Editing a nanobody against an L,D-transpeptidase domain protein

The site poses a mixed chemical problem: its strands and loops set aromatic rings and proline beside histidines, hydroxyls and backbone polar groups, so a binder has to cover greasy surface while replacing the hydrogen bonds that water supplied. The target is an L,D-TPase catalytic domain-containing protein from Verrucomicrobiota, and the binder is a 121-residue nanobody. All structures and binding outcomes here are computed, not measured.

Target sequence: MQAPSTTLLAPLLAIGLSAATALPAQDVPLLSRIFGNASFSSSSSLTTKEKRVEINLTTQQLKAYQGRRLVMQTKISSGKNRGTPTGSFRAGPYKNKEHYSSLYDNAPMPWSIQVTGHIFIHGYSIVPEFPASHGCIRVPISGRNPAKRLFEWLDVGTPIKIAY

Starting nanobody: QVQLQESGGGLEQPGGSLRLSCATSGVLSSLNTVGWYRQAPGKQRELVATFDKLEYTNYADFVEGRFTISRDNAKNTVYLQMNGLRPEDTAVYYCHAWKPVPGSGKFLDYWGQGTQVTVSS

In silico complex, binder last:
Amino acid sequence: MQAPSTTLLAPLLAIGLSAATALPAQDVPLLSRIFGNASFSSSSSLTTKEKRVEINLTTQQLKAYQGRRLVMQTKISSGKNRGTPTGSFRAGPYKNKEHYSSLYDNAPMPWSIQVTGHIFIHGYSIVPEFPASHGCIRVPISGRNPAKRLFEWLDVGTPIKIAY
Amino acid sequence: QVQLQESGGGLEQPGGSLRLSCATSGVLSSLNTVGWYRQAPGKQRELVATFDKLEYTNYADFVEGRFTISRDNAKNTVYLQMNGLRPEDTAVYYCHAWKPVPGSGKFLDYWGQGTQVTVSS
Repeated sequence: MQAPSTTLLAPLLAIGLSAATALPAQDVPLLSRIFGNASFSSSSSLTTKEKRVEINLTTQQLKAYQGRRLVMQTKISSGKNRGTPTGSFRAGPYKNKEHYSSLYDNAPMPWSIQVTGHIFIHGYSIVPEFPASHGCIRVPISGRNPAKRLFEWLDVGTPIKIAY
Repeated sequence: QVQLQESGGGLEQPGGSLRLSCATSGVLSSLNTVGWYRQAPGKQRELVATFDKLEYTNYADFVEGRFTISRDNAKNTVYLQMNGLRPEDTAVYYCHAWKPVPGSGKFLDYWGQGTQVTVSS
């Protein structure tokens, strides 16, 4: 039943979005040259194929992006009474097809992706487009199973932004 | 069983700083997630910051870069450095740890007793 603890490596994410013009030869650390010879992007902006997830608590929608491309969108149901935290998060470290809620009588949480603490994105059989959970972000398993599709696409470490 | 003990709370002026500490009785690096929550009077407990087993940090939006979570695994201690304090930061701050139960898909929650942070106006 149990997934092993994450085997995942979450390497330091290098932010390569701002590329500086390559300087041909430097005998000194690049930091010492910042003020005189500003490093600037060299045209690798098209490498922004990093994954990210945006969750809009006002519209009750989740959008998954890779670079600028919208990969999928699905309705959600978040925590009632503003029970879902807002902010910037990263997926994981727990990501597993099966999880059982420690707070709610071991309720099953299929296709679980940890957001922070015990707040998860997970599959659910009935997802109204209004906040109805205790804090987690419920995603449909019906239809084309967006919970499974999201789970299979998303990597541990993927940025998640949650806002109204 | 993990025991958590917070310290470092107190009274501060707006714009001031405090450093909260949370001593843990277990091996800190084995926990899935450690973090800080806060609860102001009449409000629900809300997340402030987390530090997870993969060394990622997460912060609530209201932190706005003012707080930094960190840990010292050798001392089994988690910290919250709080800068730029505002009156709305007044709350009881709780340390939290989340530990997996091996092989079960389940976790155990551990909470400290809380430490009061008060920011006057």

Numbering runs sequentially along each chain and follows no antibody scheme. Each mutant is made from, and compared with, the incumbent, the best design so far.

1. Changing leucine 54 to tryptophan and tyrosine 56 to leucine is predicted to diminish binding. In the starting CDR2, Leu54 rests on target Pro93, and Tyr56 lies against target Arg90 and Gly157. The mutant cannot be placed reliably, so a poor fit of the redistributed bulk is only an inference.

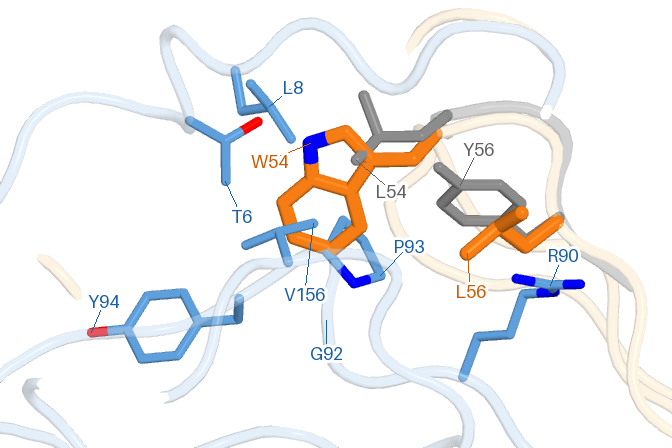
Leucine 54 to tryptophan and tyrosine 56 to leucine, overlaid on the earlier pose near target Arg90 and Pro93, with old side chains gray, new ones orange and target residues blue. Each close-up shows one of several predicted models, with close polar atoms joined by dashes; some don't hold up in repeat predictions, and the text doesn't count them.

2. Threonine 33 to isoleucine with tyrosine 59 to alanine is also predicted to diminish binding. Thr33 in CDR1 hydrogen-bonds to target Gln114, while Tyr59 in CDR2 only grazes the target. Isoleucine has no hydroxyl to make that bond, a plausible cost, though no dependable pose emerges to check it.

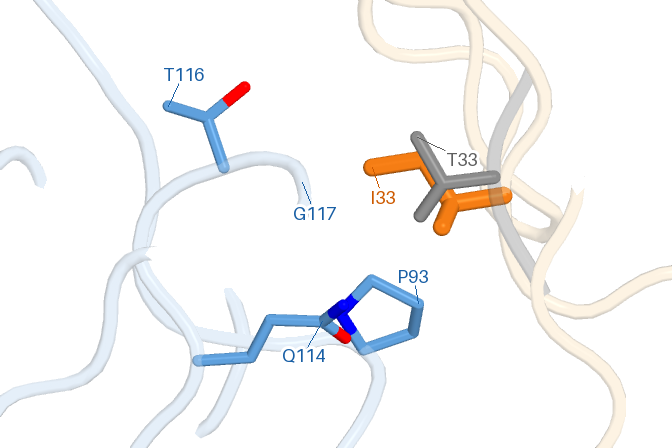
Threonine 33 to isoleucine, beside target Gln114 and Thr116.

3. Threonine 33 to tyrosine and phenylalanine 107 to aspartate are predicted to boost binding greatly, and both are carried forward. In CDR3, a ring lying on target Tyr94 and His99 gives way to a carboxylate that hydrogen-bonds to target His99 and to the side chain and backbone of Ser102, a patch that seems to suit an acceptor. The pose shifts, and binder Tyr33, giving up the bond to target Gln114, joins binder Tyr37 in bonding to target His118. This mutant alone cannot divide the credit.

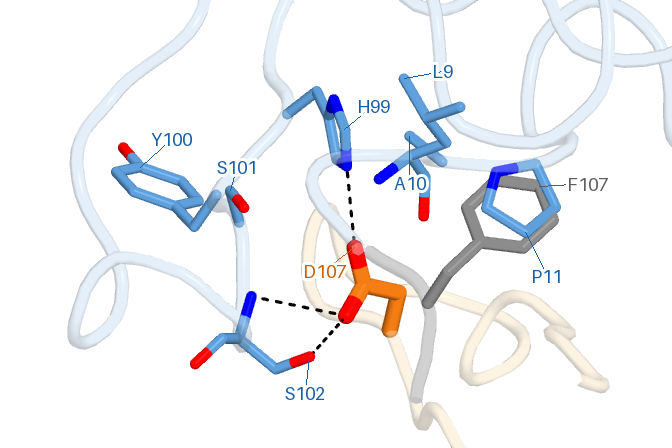
Phenylalanine 107 to aspartate near target His99 and Ser102, with the old binder overlaid on the new pose.

4. Proline 100 to aspartate, with aspartate 107 back to phenylalanine, is predicted to diminish binding sharply. CDR3 gives up both the proline that leans on target Tyr94 and the carboxylate serving target His99 and Ser102. Either loss could matter, and the modelled complex is too uncertain to say which.

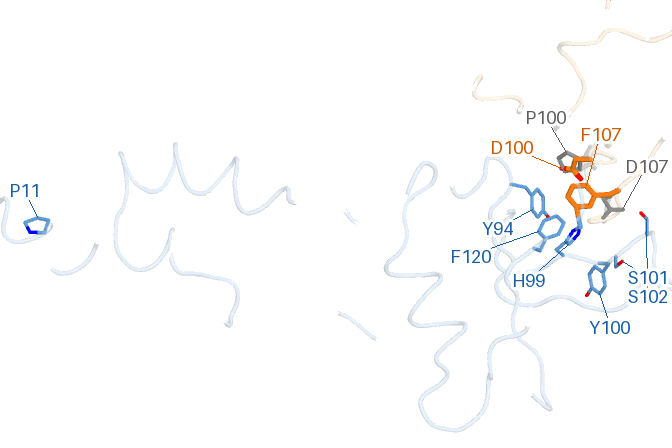
Aspartate 107 to phenylalanine and proline 100 to aspartate, near target Tyr94, His99 and Ser102.

5. Together, proline 100 to tryptophan, aspartate 107 to glutamine and aspartate 109 to lysine are predicted to diminish binding greatly. Both incumbent aspartates hydrogen-bond to target Ser102, and binder Asp109 also touches target Leu103. No convincing pose results, perhaps because the loop loses its acids and its stiffening proline at once.

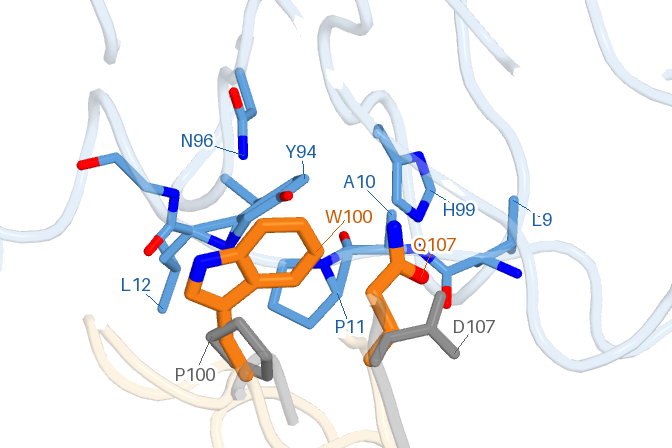
Aspartate 107 to glutamine and proline 100 to tryptophan, overlaid on the earlier pose near target Tyr94 and His99.

6. The mutant with aspartate 52 to asparagine and aspartate 109 to glutamate is predicted to boost binding and becomes the incumbent. Asn52 in CDR2 stays against target Pro93, where a neutral amide may be cheaper to bury than a charge. Glu109, one methylene longer, keeps touching target Leu103 but bonds to target His118 instead of Ser102. As the pose shifts, binder Tyr33 moves onto target Gly92, Pro93 and Gln114. Either edit could be responsible.

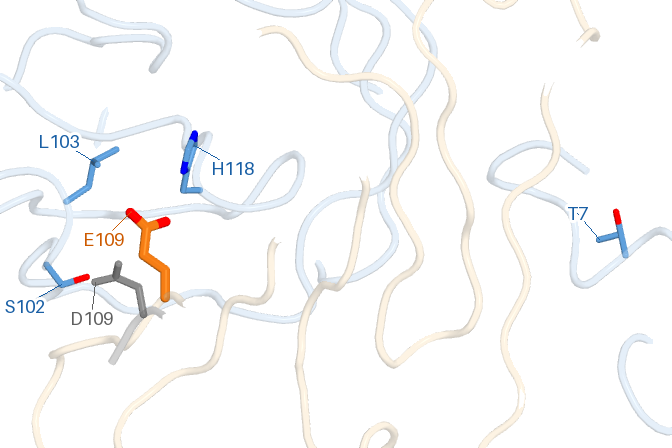
Aspartate 109 to glutamate, among target Ser102, Leu103 and His118.

7. Tyrosine 59 to glycine and valine 101 to isoleucine leave predicted binding about the same, so neither is kept. Binder Tyr59 only brushes target Thr86, and neither the glycine nor either residue at CDR3 position 101 makes a lasting contact. Other CDR3 residues gain contacts with target His99, to no evident benefit.

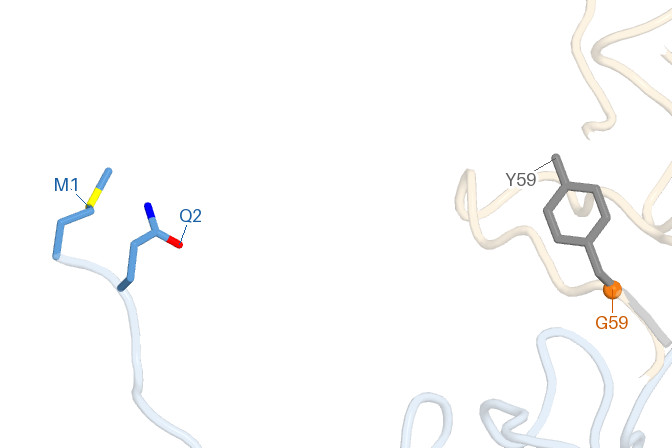
Tyrosine 59 to glycine, with target Met1 and Gln2.

8. Asparagine 52 to glycine plus asparagine 58 to aspartate is predicted to diminish binding steeply. Glycine removes the side chain meeting target Pro93. Asn58, also in CDR2, lies on target Phe89 and bonds to the backbone of target Ser88; aspartate would bring charge beside the ring and lack the amide's donor. Without a trustworthy pose, both explanations remain conjecture.

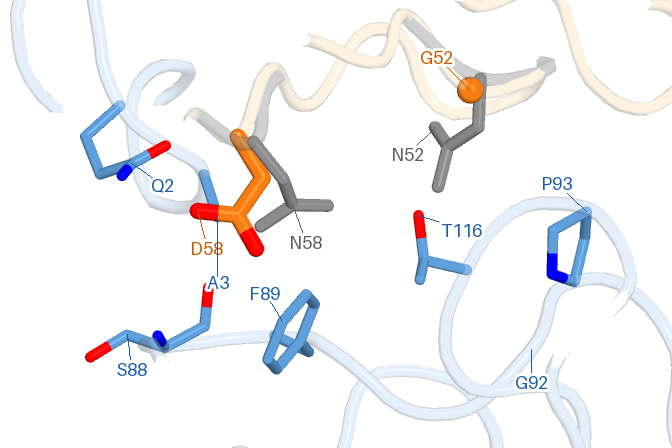
Asparagine 58 to aspartate and asparagine 52 to glycine, overlaid on the earlier pose near target Ser88, Phe89 and Pro93.

9. Pairing leucine 54 to tryptophan with tryptophan 98 to isoleucine is predicted to diminish binding greatly. Trp98 in CDR3 spreads over target Tyr94, Gln114, Gly117, His118 and Phe120, an area isoleucine is unlikely to cover. Tryptophan at 54 may also crowd target Pro93; as in mutant 1, the binder finds no reliable placement.

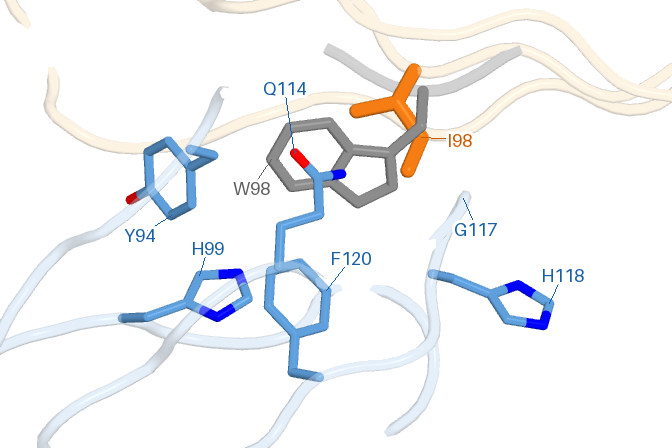
Tryptophan 98 to isoleucine, overlaid on the earlier pose near target Tyr94, His118 and Phe120.

10. Tyrosine 56 to lysine and serine 104 to glycine are predicted to diminish binding by a wide margin. Lysine would put a positive charge where the binder's ring lies against target Arg90, so repulsion is plausible. Ser104 only skims target Tyr100, although glycine could loosen CDR3. The mutant's pose is too doubtful to read.

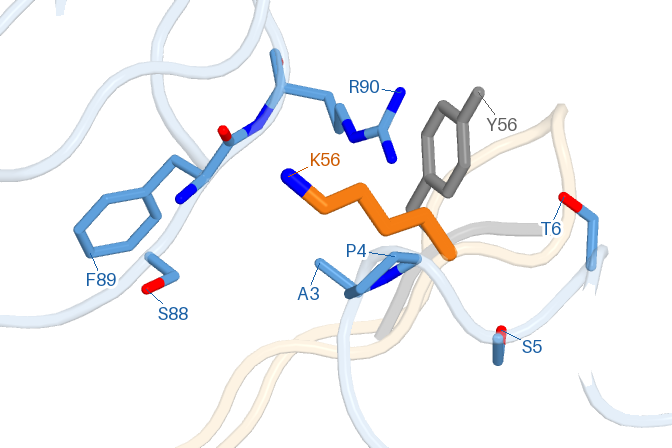
Tyrosine 56 to lysine, overlaid on the earlier pose near target Phe89 and Arg90.

11. Leucine 54 to isoleucine, glycine 105 to serine and leucine 108 to methionine are predicted to diminish binding. Ile54 still meets target Pro93, and position 108 remains marginal at target Ser102. Ser105 in CDR3 keeps glycine's backbone pairing with target Tyr100, while trading a bond to target Tyr94 for bonds to Glu98 and His99. These contacts do not explain the decline.

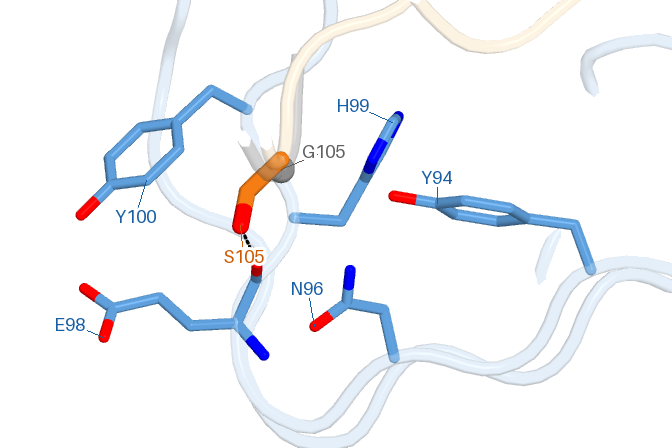
Glycine 105 to serine, beside target Glu98, His99 and Tyr100.

12. Changing tyrosine 56 to methionine and glycine 105 to glutamine is predicted to diminish binding strongly. Met56 still lies on target Arg90. Gln105, like serine, gains target Glu98 and His99 but loses Tyr94, and binder Tyr33 slips off target Pro93. The loop may prefer glycine's backbone freedom, or the arginine a flat ring.

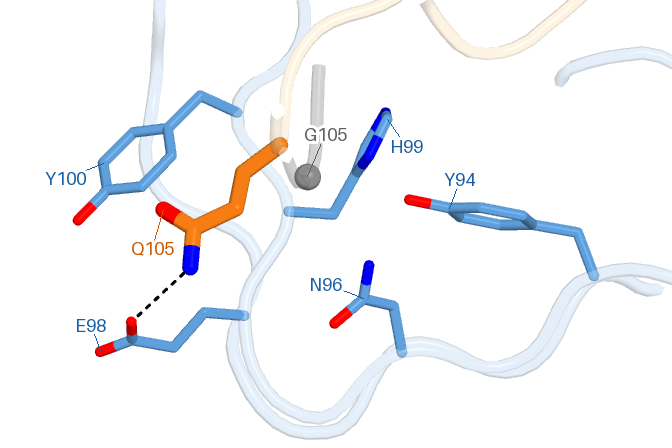
Glycine 105 to glutamine, beside target Tyr94, Glu98 and Tyr100.

13. Tyrosine 56 to leucine with histidine 96 to proline is predicted to diminish binding greatly. Leu56 keeps touching target Arg90, but Pro96, at the base of CDR3, loses the histidine's contact with target Gly117 and His118, and the pose shifts. Proline lacks a backbone NH and may distort the start of the loop, though the lost tyrosine could contribute too.

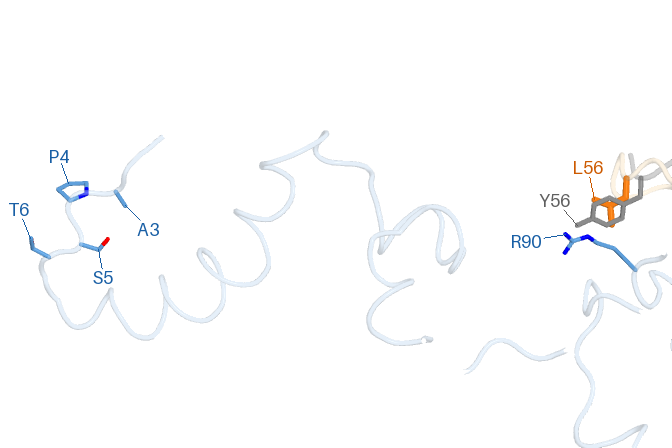
Tyrosine 56 to leucine, next to target Arg90.

14. Threonine 50 to tryptophan, lysine 53 to proline and leucine 54 to phenylalanine, all in CDR2, are predicted to diminish binding sharply. Trp50 retains a bond to target Thr116 and adds Phe89, Pro53 closes on target Pro93, and Phe54 extends to target Arg90 and Val156. Meanwhile binder Asn32 and Asn52 leave target Pro93, and binder Tyr56 leaves Arg90. The added bulk appears to displace better contacts.

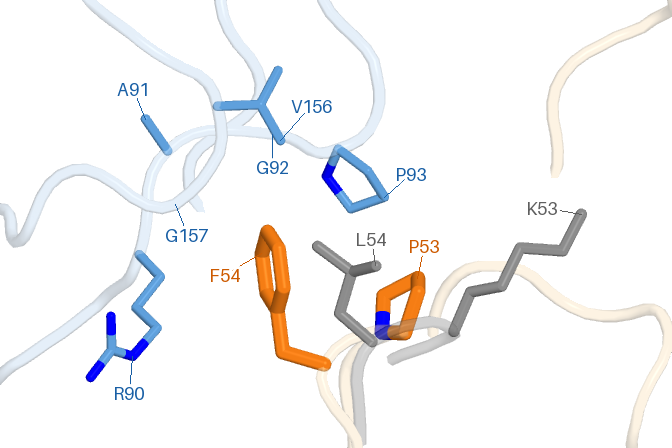
Leucine 54 to phenylalanine and lysine 53 to proline, near target Arg90, Pro93 and Val156.

15. Tyrosine 33 to arginine together with aspartate 107 to asparagine is predicted to diminish binding greatly, and no credible pose remains. Arginine would carry charge into the snug space by target Pro93, Gln114 and Thr116. Asparagine keeps aspartate's shape but is a weaker acceptor for target His99 and Ser102. Either may be costly.

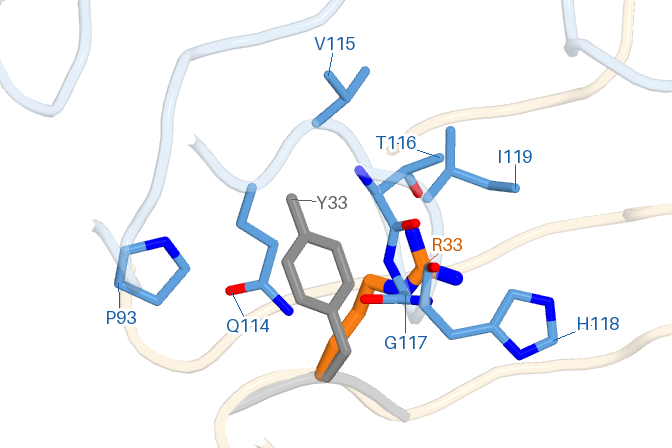
Tyrosine 33 to arginine, overlaid on the earlier pose near target Pro93, Gln114 and Thr116.

16. Tyrosine 59 to arginine and glutamate 109 to aspartate are predicted to diminish binding. Arg59 makes no persistent contact. The shorter acid drops target His118 and returns to Ser102, and binder Tyr33 retreats from the contacts it gained in mutant 6. This suggests that glutamate's reach matters, although the arginine cannot be ruled out.

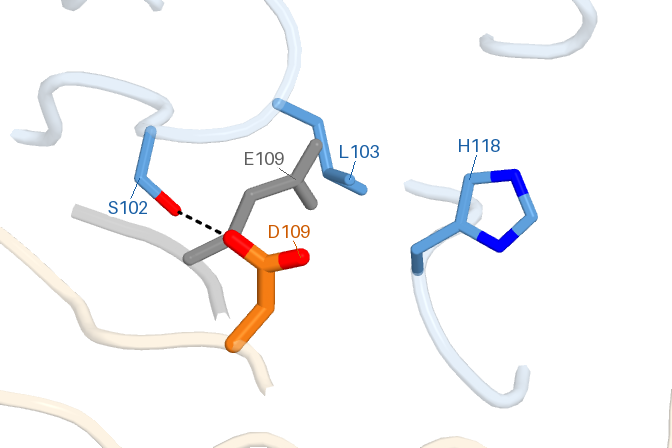
Glutamate 109 to aspartate, among target Ser102, Leu103 and His118.

17. Tyrosine 33 to threonine, tyrosine 59 to glycine and valine 101 to isoleucine are predicted to boost binding, and all are kept. Thr33 gives up tyrosine's backbone bonds to target Gly92 and Val115 but bonds to target Gln114, as binder Asn32 now does again. Gly59 merely grazes the target, and Ile101 has no regular partner. Those two edits were neutral in mutant 7, so threonine makes the difference in this background, which also suggests that Asp107 drove the gain in mutant 3.

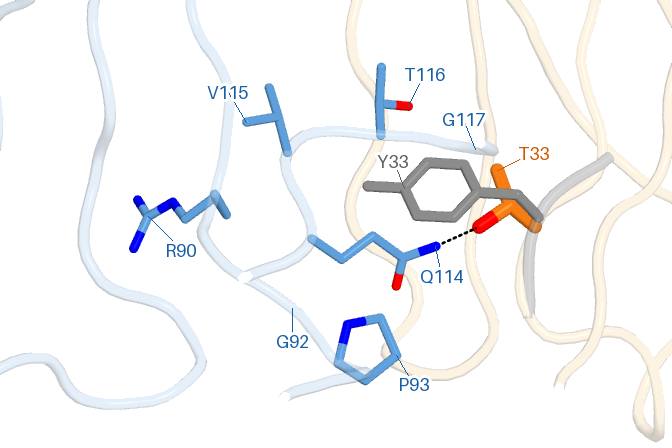
Tyrosine 33 to threonine, near target Pro93, Gln114 and Gly117.

Mutant 17 is the best overall, with a confidently modelled interface and predicted binding far above the start. Its net edits are aspartate 52 to asparagine, tyrosine 59 to glycine, valine 101 to isoleucine, phenylalanine 107 to aspartate and aspartate 109 to glutamate.

Final nanobody: QVQLQESGGGLEQPGGSLRLSCATSGVLSSLNTVGWYRQAPGKQRELVATFNKLEYTNGADFVEGRFTISRDNAKNTVYLQMNGLRPEDTAVYYCHAWKPIPGSGKDLEYWGQGTQVTVSS

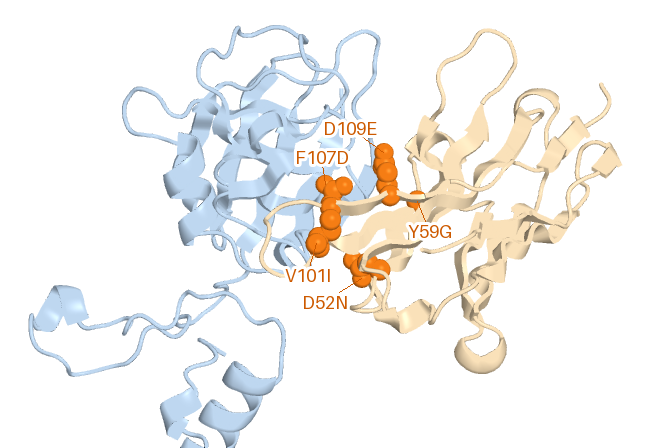
The final complex, with the target pale blue, the binder pale orange and side chains that differ from the start as orange spheres.

The predictions favor a CDR3 with well-placed acids: aspartate at 107 for target His99 and Ser102, and glutamate at 109 to reach target His118. They also favor keeping binder Trp98 and Pro100 on target Tyr94, binder His96 by target His118, and glycine at 105 pairing with the backbone of target Tyr100. In CDR1, small polar side chains at 32 and 33 suit target Gln114.

In CDR2, the favored pattern is modest, neutral side chains at 52 and 54 around target Pro93, tyrosine at 56 on target Arg90, threonine at 50 for target Thr116, and an amide at 58 by target Ser88 and Phe89. Framework Leu47 on target Phe89 and the salt bridge from binder Asp61 to target Lys161 complete the interface but are untested. Since the edits come in groups, most of these preferences are inferred. The predictions argue against removing the CDR3 acids, shrinking Trp98, replacing Tyr56 or Gly105, and crowding CDR2 with larger rings, even where the new side chain touches more of the target.